Designing a minibinder against the toxin HicA

A tyrosine stands out from one helix of the toxin HicA from Sphingomonadaceae, with a lysine and arginines for neighbors. Nearby strands present a histidine, a valine and a proline. This surface is the site for a helical binder of 94 residues.

Target sequence: MNQITKTYAWLLENPRGTLSFRDFERLLTAFGFTHVRTVGSHRQYVHPRVQRPFPVQPDGKDAKRYQVREFLDMIAANRLEMED

Starting binder: MLTEEEKEKILRRLFKEFVKLVRLYKSQGLPLNEAGYRIYRRIYKLSKKNGVSFDDVEDYFGERSSELSDSGSEEAAIIKKRFPEVVYYYLLAQ

Modelled complex:
Amino acid sequence: MNQITKTYAWLLENPRGTLSFRDFERLLTAFGFTHVRTVGSHRQYVHPRVQRPFPVQPDGKDAKRYQVREFLDMIAANRLEMED
Amino acid sequence: MLTEEEKEKILRRLFKEFVKLVRLYKSQGLPLNEAGYRIYRRIYKLSKKNGVSFDDVEDYFGERSSELSDSGSEEAAIIKKRFPEVVYYYLLAQ
Repeated sequence: MNQITKTYAWLLENPRGTLSFRDFERLLTAFGFTHVRTVGSHRQYVHPRVQRPFPVQPDGKDAKRYQVREFLDMIAANRLEMED
Repeated sequence: MLTEEEKEKILRRLFKEFVKLVRLYKSQGLPLNEAGYRIYRRIYKLSKKNGVSFDDVEDYFGERSSELSDSGSEEAAIIKKRFPEVVYYYLLAQ
């Protein structure tokens, strides 16, 4: 099991856990999101199965917990899967 | 200049207004995008009037919506669905 797969498995068991912003962006990429632009501090990611861009911002070195929660909800709602 | 306590009181009031608008526009049957736009405009105007940045509004609303969704209520789910539309229109206007 590679590192990002382990990180995802950990996140599913610890949805309120602290995730680094670097790992959050790695997860987004692993699920097929692409960074398309930055507006202020918001990095906007798109996915063909997701209707709106998903804006994310760091909180220091960490991802914002509510944005990680939104990401997990989008994965479930849109049946997104890890890509290789 | 606002203290942290004063800012939090304003943000709580704005979040209550946000919930009120979500309820209102749902009862009117407004489409998701139209409701999101109207809510954005009202909340943005109030944030400017009260001297809080919309980035602070976004963070407060995001955290509060996430906390409400833990309840599992149908209302909390609707609020969680409306919040990203408000952010979408905010960023579009930048």

The starting binder meets the target mainly through helices 3 and 4. Each candidate is made from the working design, the best so far, and compared with it. All structures and binding effects come from a computational model, and none is measured.

1. D70E and K80L alter binder residues that form salt bridges with target R69 and D73, respectively. The model estimates that the pair greatly diminishes binding. It cannot place this candidate reliably, so there are no new contacts to interpret. Disturbing both bridges at once may be too much for the starting interface, which remains the working design.

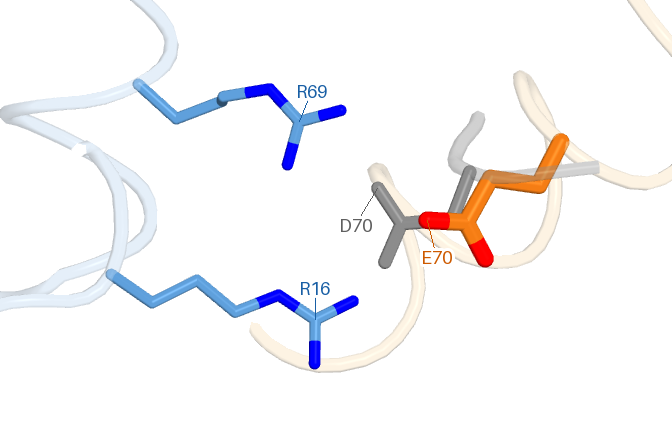
D70E near target R16 and R69, overlaid on the earlier design's pose, with the old side chain gray, the new one orange and target residues blue. Throughout, dashed lines are the polar contacts of just the one model drawn; the description keeps to bonds found in a majority of the models.

2. The next candidate combines S69Y, P84M and L91V. Binder S69 and P84 only graze target R69 and E70, while binder L91 rests on target H42 and P55. For this variant, binding probably improves. The tyrosine reaches target D73, the methionine lies against target F54 and E70, and the valine adds target V39 and Q44 to the leucine's partners. Fuller packing plausibly outweighs a lost hydrogen bond from binder Y88 to target R52. All three mutations enter the working design.

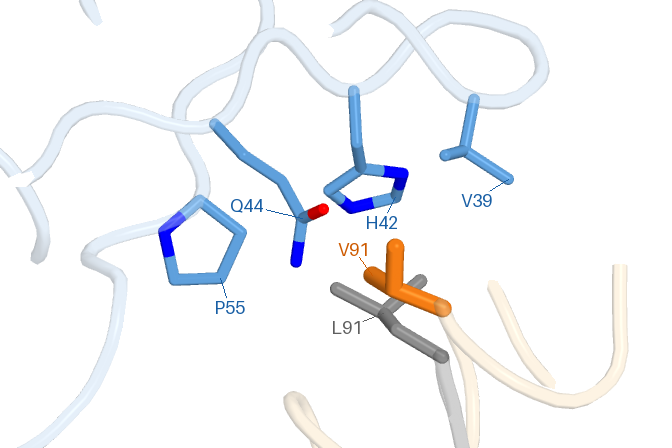
L91V beside target V39, H42, Q44 and P55.

3. L32Y changes a helix 2 residue with no lasting target contact, and G62W a helix 3 glycine that just brushes target Y66. In predicted binding, the advantage goes to the working design by a wide margin. No dependable complex emerges. Tryptophan may need more room than the glycine leaves beside target Y66, although L32Y could also disturb the binder.

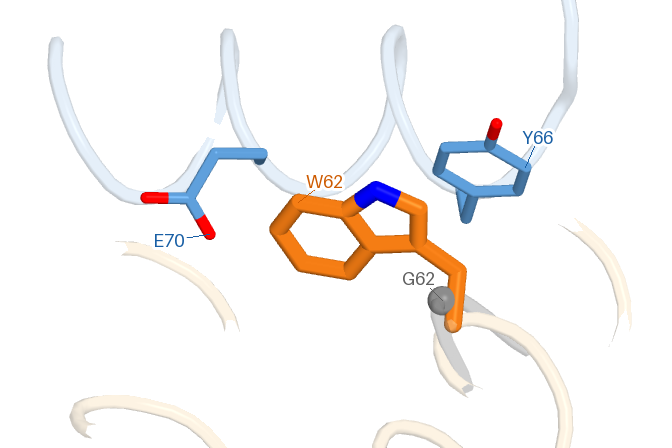
G62W with target Y66 and E70.

4. N33D, Y69S, D70S and V91Y come together. Binder N33 hydrogen-bonds to target R52, binder Y69 leans on target D73, binder D70 pairs with target R69, and binder V91 covers target V39, H42, Q44 and P55. The set presumably makes the binder far inferior to the working design. The aspartate loses hold of the target, and both serines scarcely reach it. Binder Y91 hydrogen-bonds to target H42 and Q57 but gives up V39 and Q44, apparently too little return for so many losses.

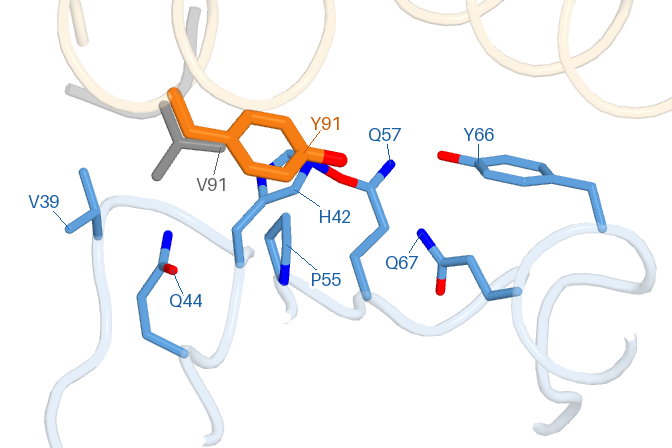
V91Y among target V39, H42, Q44, P55, Q57, Y66 and Q67.

5. D59H, G62H and F83W affect the binder's salt bridge to target K64, its glycine near target Y66, and its phenylalanine against that same tyrosine. Against the target, this variant is predicted to perform much worse than the working design. Its position on the target is uncertain. Losing the charge pair or crowding the tyrosine could be responsible, and a ring at binder position 62 again accompanies an unsettled complex.

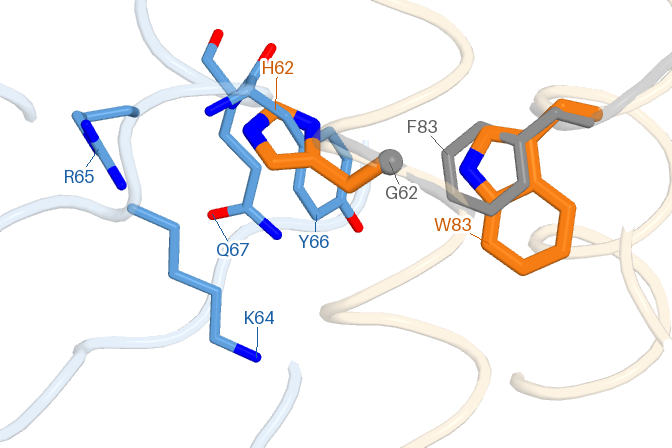
G62H and F83W near target K64, R65, Y66 and Q67, overlaid on the earlier design's pose.

6. This candidate carries L32F, E63Q, S66F and M84Y. Binder L32 makes no regular target contact, E63 hydrogen-bonds to the backbone of target Y66, S66 skims target Y66 and R69, and M84 lies on target F54 and E70. The model estimates a large drop in binding. Binder F66 spreads over target Y66, R69 and E70, and binder Y84 extends to target P53, P55 and M74. However, the hydrogen bond from position 63 disappears, as does packing from binder Y69 on target D73 and binder Y88 on target P53. The new rings may displace their neighbors.

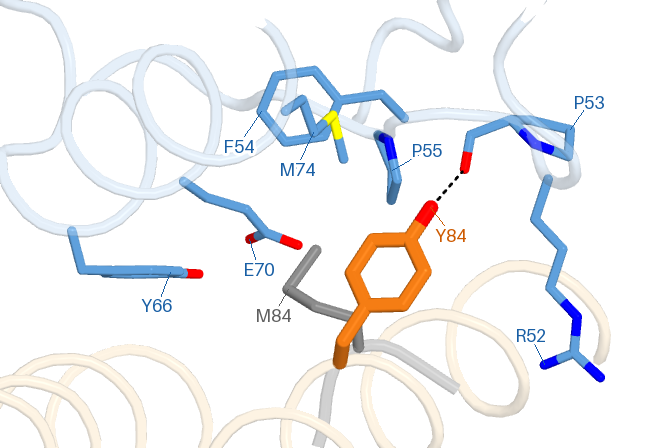
M84Y with target R52, P53, F54, P55, Y66, E70 and M74.

7. The mutations are K20R, S66I, D70E and F83L. Binder K20 has no steady partner on the target, S66 lies lightly against target Y66 and R69, D70 pairs with target R69, and F83 rests on target Y66. Binding probably persists about unchanged. The isoleucine settles on target R65 and Y66, the glutamate bridges to target R16 and R65, and the leucine keeps contact with target Y66. These gains may be offset as binder Y69 leaves target D73 and binder V91 leaves target P55. The working design is retained.

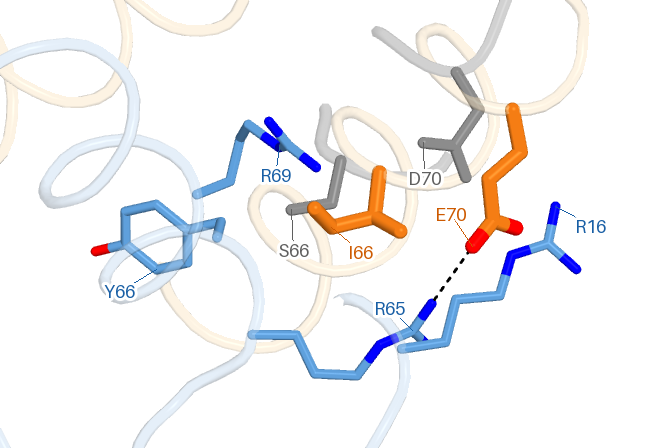
S66I and D70E near target R16, R65, Y66 and R69, with the old binder overlaid on the new pose.

8. S66M and K80L replace the lightly engaged binder serine and a lysine that now bridges to target E70 and D73. They come with A77K and L92E, at positions without stable target contacts. In predicted binding, the advantage goes to the variant. Binder M66 and L80 both pack on target Y66 and R69, while binder E92 forms a salt bridge with target R37 and a hydrogen bond with Q44. Nonpolar side chains probably suit the tyrosine ring and the hydrocarbon stems of the arginines. All four mutations are carried forward. Since K80L also appears in candidate 1, its effect may depend on its neighbors.

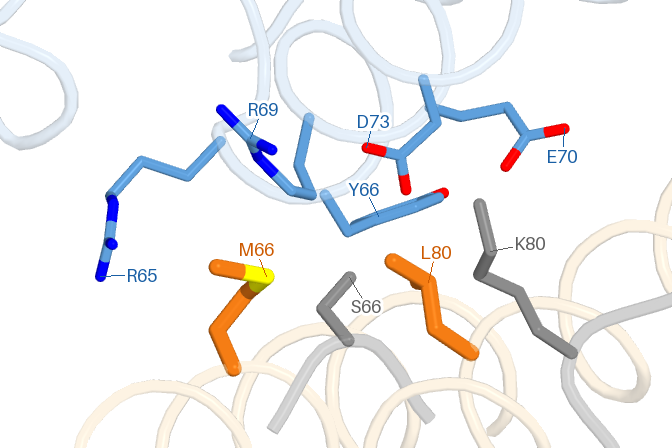
K80L and S66M with target R65, Y66, R69, E70 and D73.

9. Next come D55Y, E85D, Y88M and E92I. Binder D55 grazes target Q57, E85 pairs with target R52, Y88 covers target R52 and P53, and E92 engages target R37 and Q44. The combination presumably makes the binder inferior to the working design. The new tyrosine meets target H42, the aspartate keeps the salt bridge, and the methionine adds target P55. Isoleucine, however, cannot keep the polar bonds of E92, and binder R82 comes close to the similarly charged target R52. Either could account for the decline.

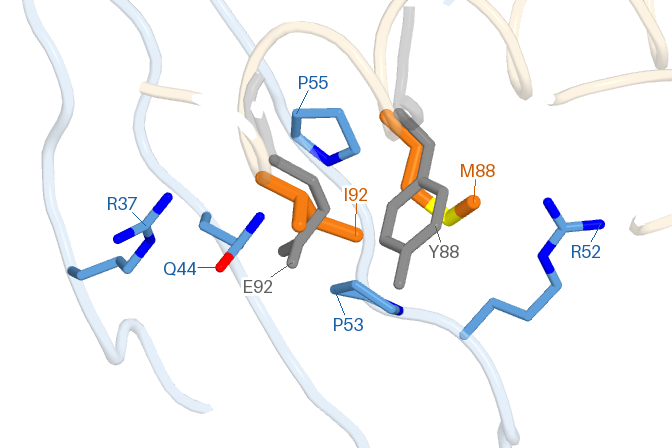
Y88M and E92I beside target R37, Q44, R52, P53 and P55.

10. K49E and S65V change binder residues with no persistent target contact. They accompany M66N, at the methionine lying on target R65, Y66 and R69, and D70E, at an aspartate now paired with target R16 and R65. This variant is predicted to bind better than the working design. Binder N66 stays against target R65 and hydrogen-bonds to the backbone of target Y66, while the glutamate keeps both salt bridges. Binder Y69 shifts its hydrogen bond from target R69 to D73. The backbone bond may help fix helix 3 in place, though no mutation is tested alone. All four join the working design.

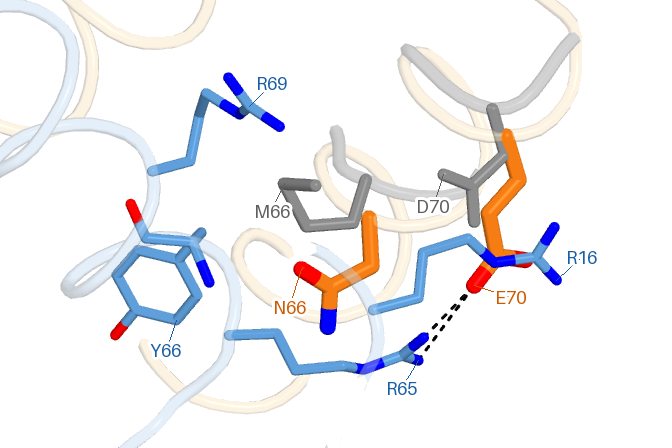
M66N and D70E with target R16, R65, Y66 and R69.

11. N66Q lengthens the binder amide that touches target R65 and the backbone of target Y66, and F83H replaces the ring resting on that tyrosine. The model estimates that the pair diminishes binding. Both new residues keep the same partners, so the contacts do not explain the result. Glutamine's extra flexibility or histidine's greater polarity might carry a cost.

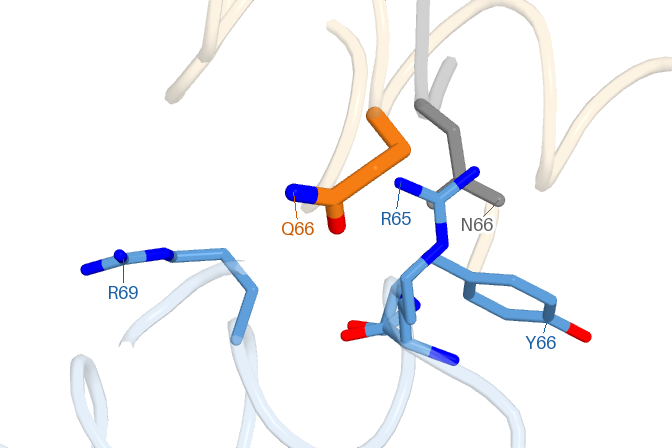
N66Q beside target R65, Y66 and R69.

12. L80M and F83A alter two binder residues that pack on target Y66, the leucine also touching target R69 and E70. Binding probably deteriorates sharply. The methionine retains only target R69, the alanine falls out of contact, and binder Y69 loses its hydrogen bond to target D73. Uncovering target Y66 at both positions is the likeliest cause.

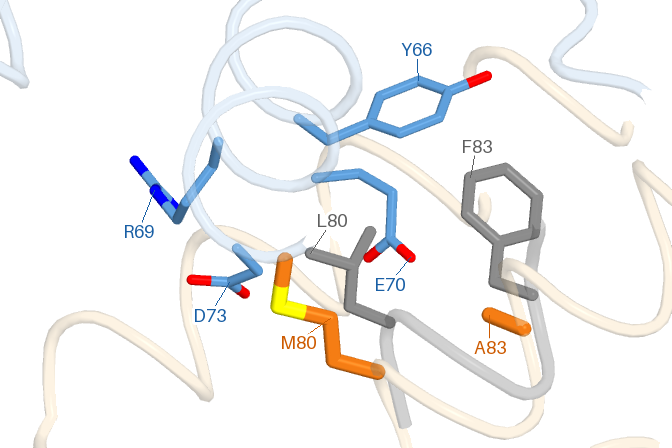
L80M and F83A with target Y66, R69, E70 and D73.

13. This candidate combines E58D, Y69W, E70K and Y88W. Binder E58 hydrogen-bonds to target H42, Y69 contacts target R69 and D73, E70 bridges to target R16 and R65, and Y88 lies on target R52 and P53. Predicted binding strongly favors the working design. Both tryptophans pack against the target, but the shorter aspartate leaves target H42 for K64 and Y66, and the lysine forfeits the salt bridges. A positive charge facing arginines is a plausible main penalty.

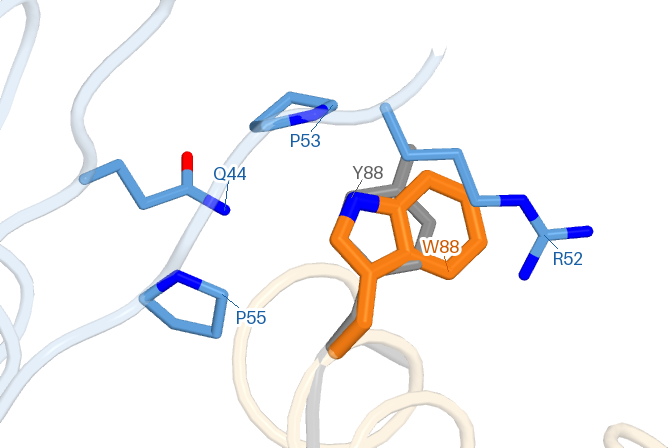
Y88W near target Q44, R52, P53 and P55.

14. E85Y and Y88M replace the binder glutamate paired with target R52 and the tyrosine covering target R52 and P53. Together they presumably make the binder superior to the working design. Binder Y85 packs on target R52 without a salt bridge, and the flexible methionine reaches target P55 as well as R52 and P53. Packing on the arginine and prolines seems to outweigh the lost charge pair and the lost hydrogen bonds of binder N33 and Y69. Both mutations are kept, which suggests that the decline in candidate 9 arises from the companions of Y88M.

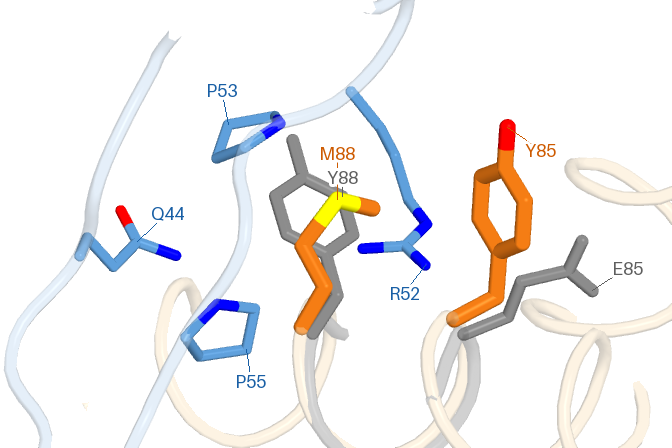
Y88M and E85Y with target Q44, R52, P53 and P55.

15. The mutations are E58D, V65S, E92L and Q94E. Binder E58 holds target H42, V65 brushes target Y66, E92 now only skirts target R37, Q44 and P53, and Q94 rests on target V39. This variant is expected to bind much worse than the working design. The mutated positions largely keep their partners, but binder D59 loses its bridge to target K64 and binder N66 lets go of target Y66. Helix 3 may shift to let the shorter D58 reach target H42, although the cause is not isolated.

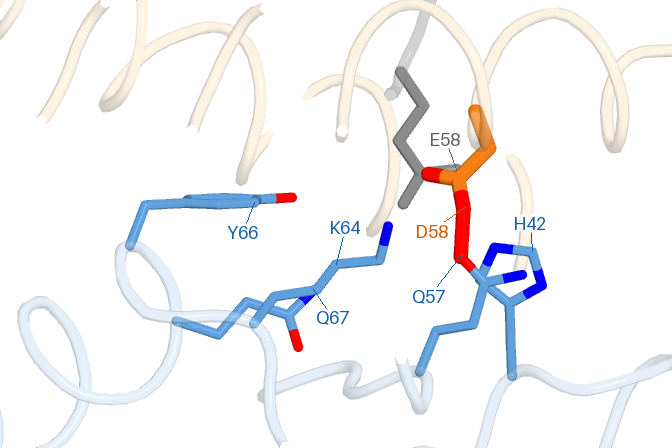
E58D among target H42, Q57, K64, Y66 and Q67.

16. D59P, L80E and V91I change the binder's partner for target K64, its leucine on target Y66, R69 and E70, and its valine on target V39, H42 and Q44. The model estimates that they diminish binding. Proline loses the salt bridge and may distort helix 3. The glutamate pairs with target R69 but lies near the negative target D73. These costs probably exceed the isoleucine's added contacts with target R37 and P55.

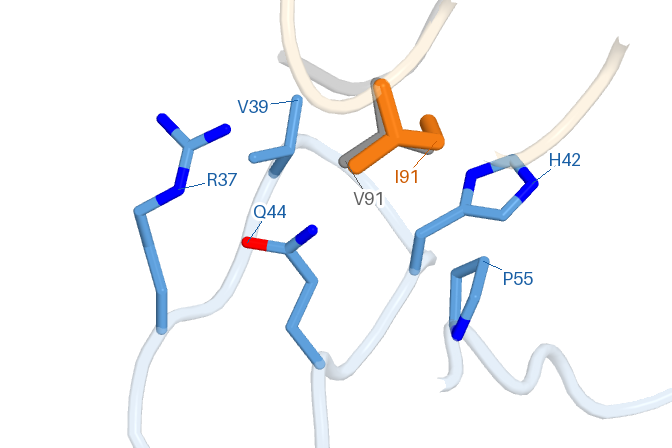
V91I with target R37, V39, H42, Q44 and P55.

Candidate 14 is the best design overall, with a confidently modelled interface and far better predicted binding than the start.

Final binder: MLTEEEKEKILRRLFKEFVKLVRLYKSQGLPLNEAGYRIYRRIYKLSKENGVSFDDVEDYFGERVNELYESGSEEAKIILKRFMYVVMYYVEAQ

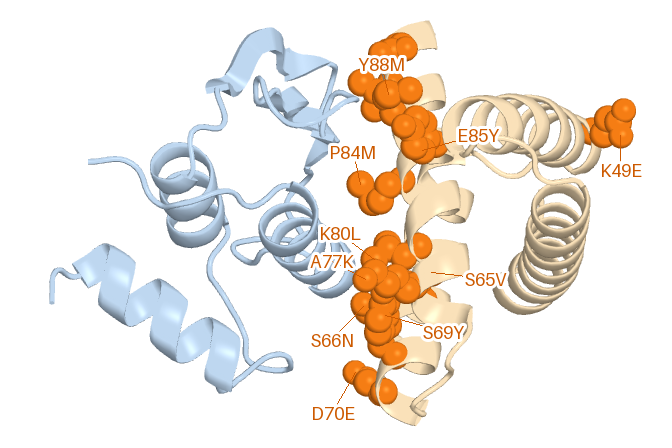
The final complex, with the target pale blue, the binder pale orange and side chains that differ from the start as orange spheres.

Because the mutations come in groups, the lessons for individual positions are inferences. The predictions favor nonpolar cover for target Y66, supplied by binder L80, F83 and M84, with binder N66 hydrogen-bonding to its backbone. They favor acids on helix 3: binder E58 for target H42, D59 for target K64, and E70 for target R65. Binder Y69 and Y85 lay aromatic rings against target R69 and R52. Along helix 4, moderately sized nonpolar residues suit the rest of the site, with binder M84, V87 and M88 around target P55 and binder V91 against target V39, H42 and Q44.

The predictions disfavor candidates with rings at binder positions 32 or 62, a shortened acid at 58, no acid at 59, a positive charge at 70, or too little side chain at 83 to reach target Y66. They also caution against adding bulk or new contacts at the expense of those already in place.